A tryptophan on a helix of the target, a bacterial DUF1330 domain-containing protein, is the most distinctive residue of the site considered here. Charged side chains lie nearby, and the site extends across strands to a loop bearing a tyrosine and a phenylalanine. The binder is a nanobody (VHH). Every structure and binding outcome described here comes from computation rather than experiment.

Target sequence: MPAYIIFTRTKTIDRGELEKYWSMIKKTMNGHAIEVLVSYGNFDVLEGEDIEGIVVAKFPDMASAKNWYYSDSYKAAAAHRIKGAIYNGVLVEGIF

Starting nanobody: QVQLQESGGGLVQPGGSLRLSCAASGFTISTSLMSWVRQAPGEGREWVSSIFVHLDITWYADSVKGRFTIARDNVKNTLYLLMDSLKSDDTAVYYCAKGLSPSRLSAMDYWGQGTQVTVSS

Predicted starting complex, target first:
């Protein structure tokens, strides 16, 4: 079953750190099967609290998603993400 | 300091083409999310196009899809808007902006002064 990591950015704190995170992302994908389906594209908040944007990444399965998320290269990038902005992150198993 | 300076506007006939430029200083566009926004006389601002330069992902408003192309030159630190098949409805001041989300005007923190594009028959 494919898996999805969904990040929602709720508040930017430090633009420089967020941009540093962005500059590192492509390298973290090396050796991982990742398909970016949404990268901060246009959205409407239909219900609930406002957000700044959404990223949706697809993986072959839950284990593949965890292998990327907990990889040393992503951890290094994520340190900048955490300093740069407040995100909610969810890993979910899909049906397709 | 972040600065954006647009150029390349002018008077053009319907069906014509223009290339707008946005020279950026104080930051590197290669790791940024950049946008074009326009404002017609007496109207609010309308998002036109965005690019997430690092991943080379582009977005376009429906009104310009197939006619406009957003592009960049990372060496010159310059953003472009290639406008083809221009219509009178494209008459506006065109702004380049640096922000944190595509299409959302409230997410655009730094703006240039704009360049006038006039499409008249």

Numbering runs sequentially along each chain and follows no antibody scheme. In the starting model, the nanobody's CDR1 and CDR2 loops meet the target helix around Trp22, while CDR3 reaches from target Arg9, Arg15 and Glu19 to the loop holding Tyr40 and Phe43. Each variant is made from the best design so far, called the incumbent, and compared with it.

Where does the A107L variant land relative to the starting design, whose Ala107 in CDR3 has no steady contact with the target? Above it in predicted binding, so A107L is carried forward. Leu107 rests against target Glu52, on a strand. Elsewhere, binder Asp109 stops packing against target Arg15, and binder Lys98 comes near that arginine's like charge. The longer side chain probably reaches surface that alanine cannot, enough to outweigh those shifts.

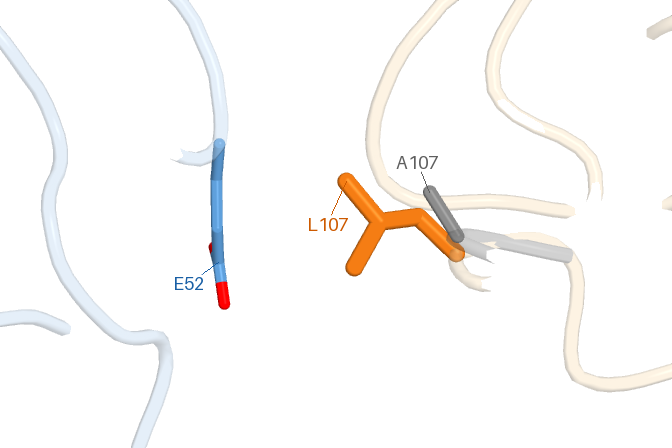
A107L beside target Glu52, with the old side chain in gray, the new one in orange and the target in blue. Dashes in these pictures mark polar contacts in a single prediction; the discussion ignores those that don't recur across predictions.

Binder Leu100, in CDR3, lies against target Thr12 and Arg15 and makes a backbone hydrogen bond to Arg9. Would the L100Y variant bind less well than the incumbent? Yes, it is predicted to bind less well. Tyrosine keeps those contacts and adds packing against target Arg9 and Glu52, so the contacts alone do not explain the decline. A flat, rigid ring may fit this spot less comfortably than a branched aliphatic chain.

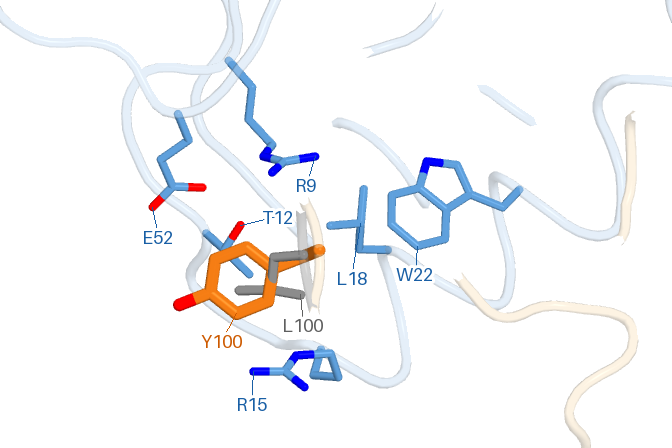
L100Y among target Arg9, Thr12, Arg15, Leu18, Trp22 and Glu52.

The backbone of binder Gly99, in CDR3, forms a hydrogen bond to target Arg15. Would swapping the incumbent for the G99T variant improve our hit? No, the prediction is a lateral change, and glycine stays. Threonine preserves the backbone bond, and binder Trp47 gains contact with target Asn42. However, the hydrogen bonds from binder Ser101 to target Arg9 and from binder Arg104 to target Phe43 disappear. A small neutral side chain seems tolerable here, with gains and losses roughly cancelling.

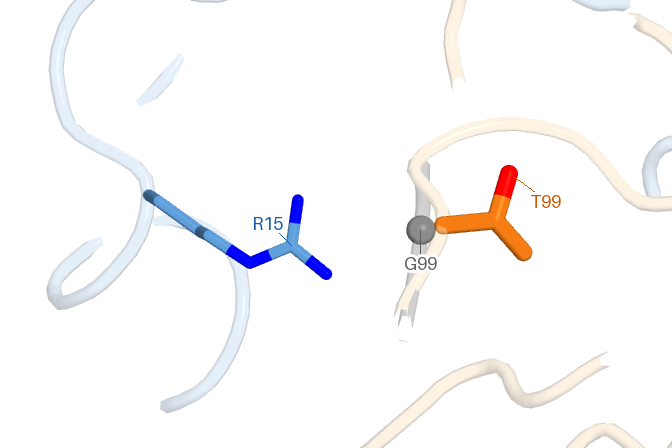
G99T next to target Arg15.

Further along CDR3, Arg104 leans on target Phe43 and hydrogen-bonds to its backbone. Where does the R104D variant land relative to the incumbent? Below it, by prediction. Asp104 makes no lasting contact with the target, although binder Asp109 regains its packing against target Arg15. Aspartate is short and cannot donate a side-chain hydrogen bond as arginine does, which probably costs the nanobody part of its hold on this loop.

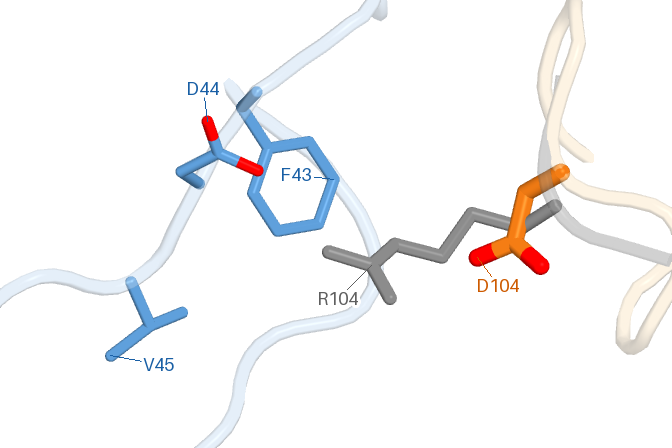
R104D with target Phe43, Asp44 and Val45.

In CDR2, the nanobody's Phe52 sits against target Trp22. Would the F52D variant bind less well than the incumbent? Yes, its computed binding is weaker. Asp52 loses the tryptophan and only grazes target Ser39, while binder Asp109 again settles against target Arg15. The likely cost is the exchange of a broad nonpolar contact for a carboxylate, which prefers water to the face of an indole ring.

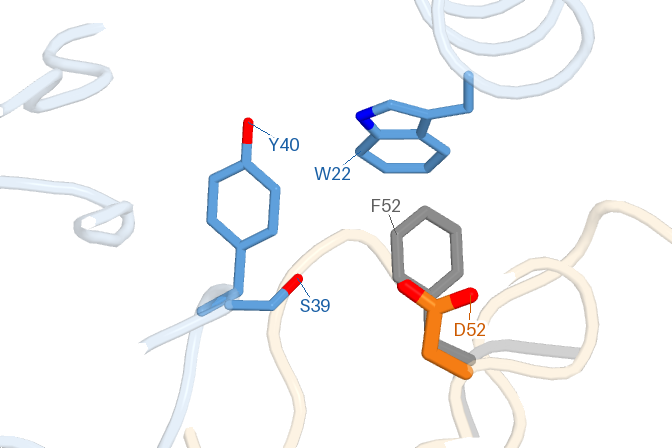
F52D with target Trp22, Ser39 and Tyr40.

Binder Ser101, in CDR3, hydrogen-bonds to target Arg9 and to the backbone of target Glu52. Would taking the S101L variant in place of the incumbent improve our hit? No, it is a large predicted setback. The nanobody can no longer be placed on the target with confidence, so there are no new contacts to interpret. Leucine lacks the hydroxyl and takes much more room, and it may crowd a close approach to the target's strands.

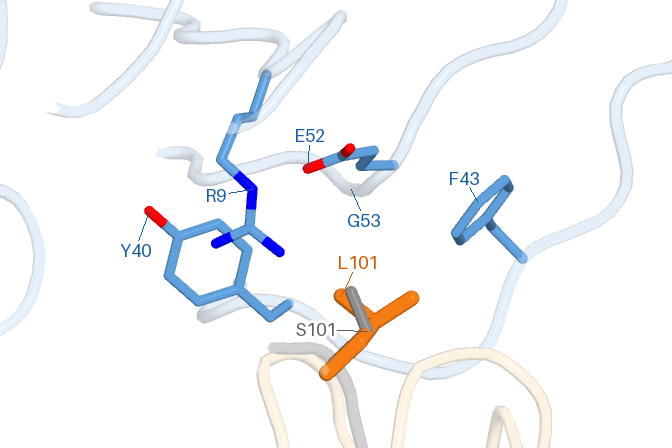
S101L among target Arg9, Tyr40, Phe43, Glu52 and Gly53.

Where does the G99D variant, which alters the CDR3 glycine whose backbone bonds to target Arg15, land relative to the incumbent? Below it in modelled binding. Asp99 loses that bond and merely brushes target Trp22, and binder Ser101 loses its hydrogen bond to target Arg9. Since threonine is tolerated here, the trouble probably lies in aspartate's charge or its effect on the loop's shape. Placing an acid near an arginine does not guarantee a salt bridge.

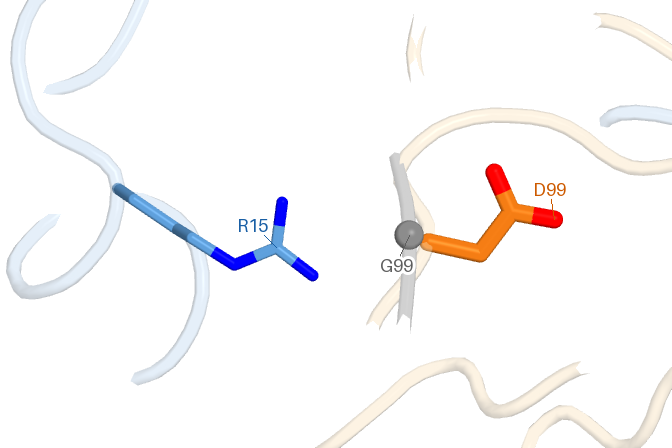
G99D next to target Arg15.

Leu33, in the nanobody's CDR1, packs against target Trp22. Would the L33T variant bind less well than the incumbent? Yes, it is expected to bind far less well, and the modelling yields no reliable bound arrangement. Threonine is shorter and more polar than leucine, so it plausibly leaves part of the tryptophan uncovered. Together with F52D, this suggests that Trp22 needs substantial nonpolar partners.

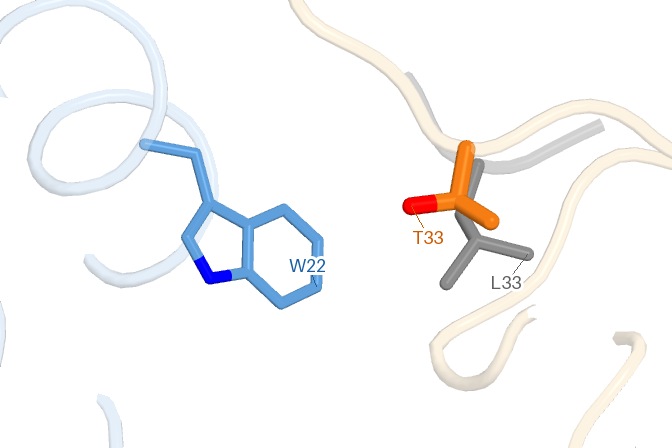
L33T beside target Trp22.

The R104W mutation puts an indole in place of the CDR3 arginine that lies against target Phe43 and bonds to its backbone. Would this variant improve on the incumbent? No, the computed outcome is a large setback. How the variant would sit on the target is uncertain, so any explanation is tentative. With both aspartate and tryptophan faring worse, the position appears to favor arginine's combination of reach, flexibility and hydrogen-bond donors.

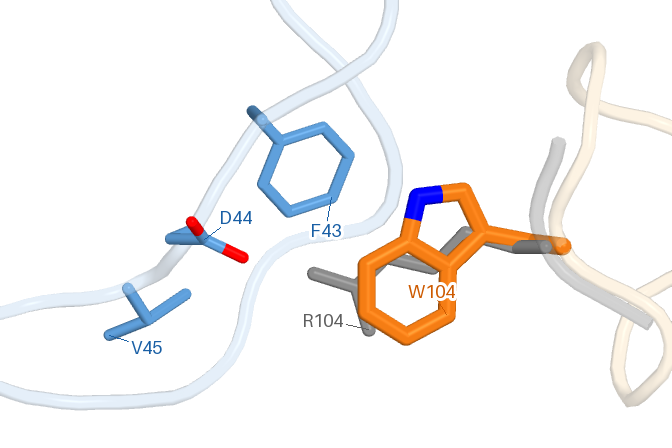
R104W with target Phe43, Asp44 and Val45.

L100E places an acid where the CDR3 leucine touches target Thr12 and Arg15 and bonds through its backbone to Arg9. Where does this variant land relative to the incumbent? Far below it in predicted binding, with no trustworthy model of the complex. Two target arginines might seem to invite glutamate, but arginine also offers a nonpolar stem for packing. That packing is probably what leucine supplies and a carboxylate does not.

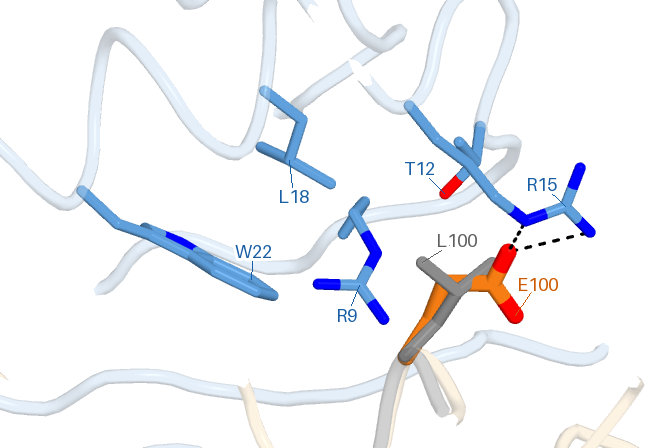
L100E among target Arg9, Thr12, Arg15, Leu18 and Trp22.

Would the L100F variant, with a nonpolar ring replacing the same leucine against target Thr12 and Arg15, bind less well than the incumbent? Yes, far less well in the prediction. Phe100 retains both contacts and the backbone bond to target Arg9, and it also reaches target Leu18. Nothing in these contacts accounts for so large a drop. As both aromatic replacements lose to leucine, shape seems to matter here along with hydrophobicity.

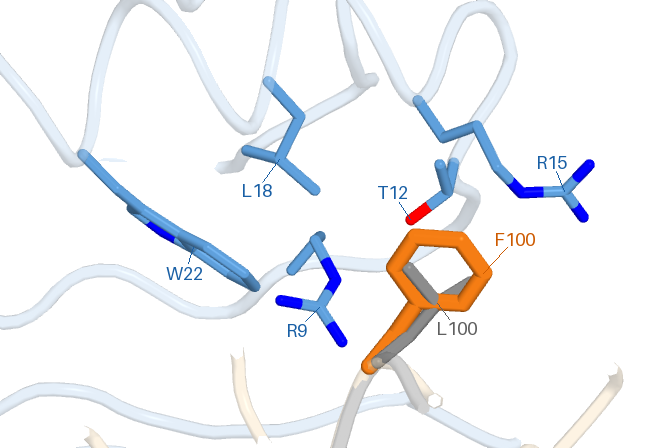
L100F among target Arg9, Thr12, Arg15, Leu18 and Trp22.

Binder His54, in CDR2, lies against target Trp22, Ser23 and Lys26 and hydrogen-bonds to the backbones of the first two. Would swapping the incumbent for the H54P variant improve our hit? Yes, it is a large predicted improvement, and H54P joins A107L in the incumbent. Pro54 keeps only the packing against Trp22, but binder Leu55 now reaches target Ile25, and binder Pro102 meets target Gly41. Proline restricts the backbone and may hold CDR2 in a shape that suits the helix. The histidine's hydrogen bonds may also have been worth little, since polar groups must give up water to form them.

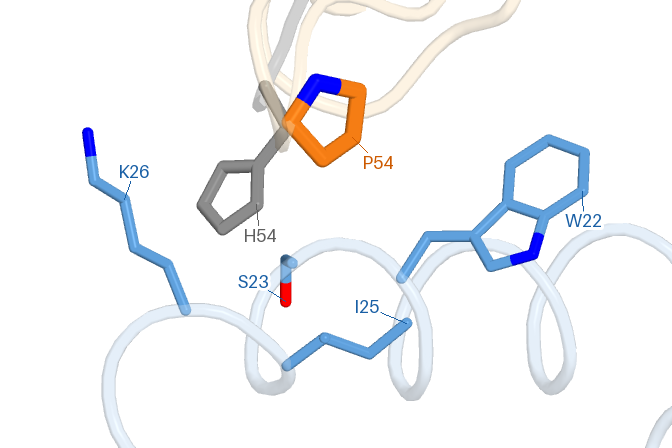
H54P with target Trp22, Ser23, Ile25 and Lys26.

Next door in CDR2, Leu55 now rests on target Ile25 and Lys26. Where does the L55Y variant land relative to the new incumbent? Far below it, as computed. Tyr55 keeps both partners and adds target Ser39, so lost contacts are not the explanation. One possibility is that the larger ring and its hydroxyl fit poorly where leucine nestles against the helix.

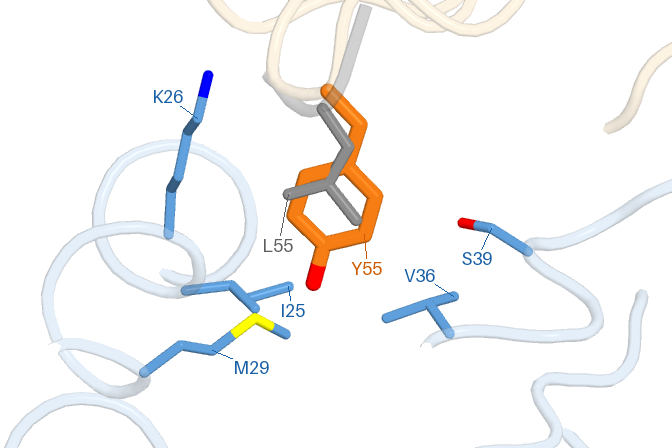
L55Y among target Ile25, Lys26, Met29, Val36 and Ser39.

Binder Ser103, in CDR3, hydrogen-bonds to target Asn42. Would the S103T variant bind less well than the incumbent? No, it is predicted to bind better, and S103T is carried forward. Thr103 makes only glancing contact with Asn42. Binder Ser101 also loses its bond to the backbone of target Glu52, and binder Pro102 leaves target Gly41. These changes do not explain the gain, though threonine's branched side chain might steady the loop.

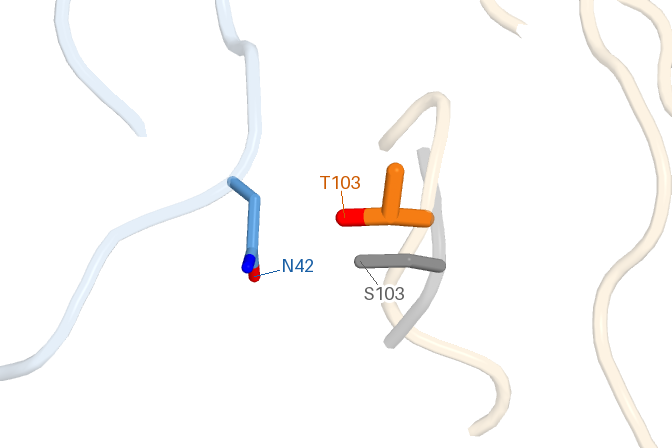
S103T beside target Asn42.

In this incumbent, Ser101 of CDR3 only skims target Arg9 and Tyr40. Would switching to the S101F variant improve our hit? No, it is modelled as a large setback. Phe101 presses against target Tyr40, Phe43, Glu52 and Gly53, but making room for the ring may strain the rest of the interface. Leucine also fares badly here, and serine's hydrogen bonds are already absent before this mutation, so small size is the likelier requirement.

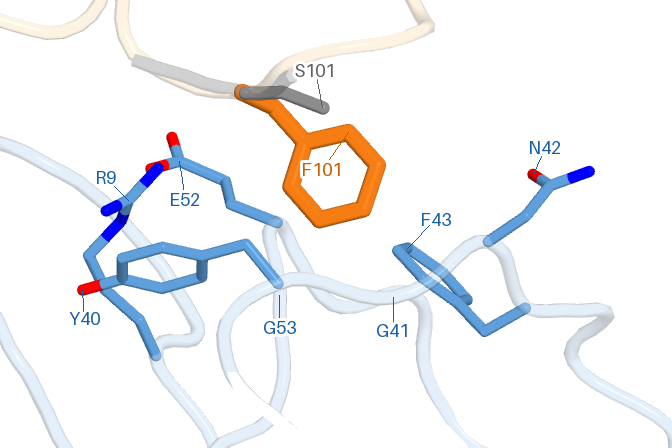
S101F among target Arg9, Tyr40, Gly41, Asn42, Phe43, Glu52 and Gly53.

Where does the L107I variant, which substitutes an isomer for the CDR3 leucine resting on target Glu52, land relative to the incumbent? Below it in predicted binding, so leucine stays. Ile107 still touches Glu52, binder Ser101 regains its bond to that residue's backbone, and binder Thr103 packs against and bonds to target Asn42. Binder Arg104, however, loses its hydrogen bond to the backbone of target Phe43. Branching closer to the main chain may shift CDR3 unfavorably, though G99T loses that same bond without a net cost.

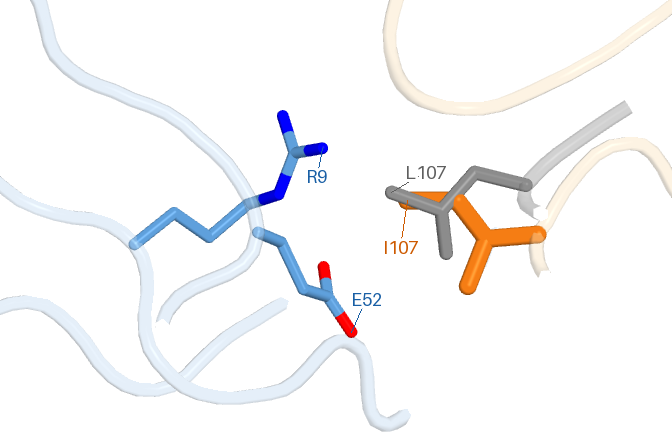
L107I with target Arg9 and Glu52.

The best design of the series is A107L+H54P+S103T. It is predicted to bind far better than the starting nanobody, and its interface is modelled with confidence.

Final nanobody: QVQLQESGGGLVQPGGSLRLSCAASGFTISTSLMSWVRQAPGEGREWVSSIFVPLDITWYADSVKGRFTIARDNVKNTLYLLMDSLKSDDTAVYYCAKGLSPTRLSLMDYWGQGTQVTVSS

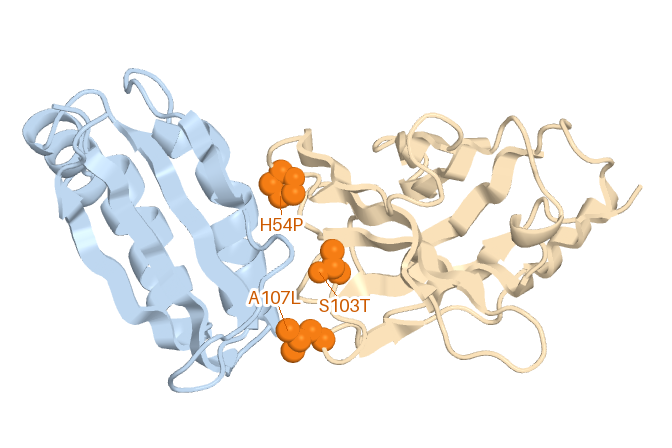
The whole final complex, with the target in pale blue, the nanobody in pale orange and the side chains that differ from the start as orange spheres.

What does this target want from a binder? Along its helix, the predictions favor nonpolar cover: binder Leu33, Phe52 and Pro54 around target Trp22, and binder Leu55 against target Ile25 and Lys26. Binder Thr31 and Trp59 add contacts with target Ser23 and Ser39, although no variant tests them.

In CDR3, the predictions favor leucine at 100 against target Thr12 and Arg15, a small residue at 101, threonine at 103, arginine at 104 to engage target Phe43, and leucine at 107 against target Glu52. Position 99 accepts glycine or threonine. Also present but untested are binder Pro102 against target Tyr40 and the salt bridges from binder Lys98 and Asp109 to target Glu19 and Arg15, respectively.

The predictions argue against acids at binder positions 52, 99, 100 and 104, aromatic rings at 55, 100, 101 and 104, and shorter, more polar replacements for Leu33 and Phe52. Several losing variants touch more of the target than the incumbent does, so the predictions favor choosing a side chain for its size and shape over choosing it for extra contacts.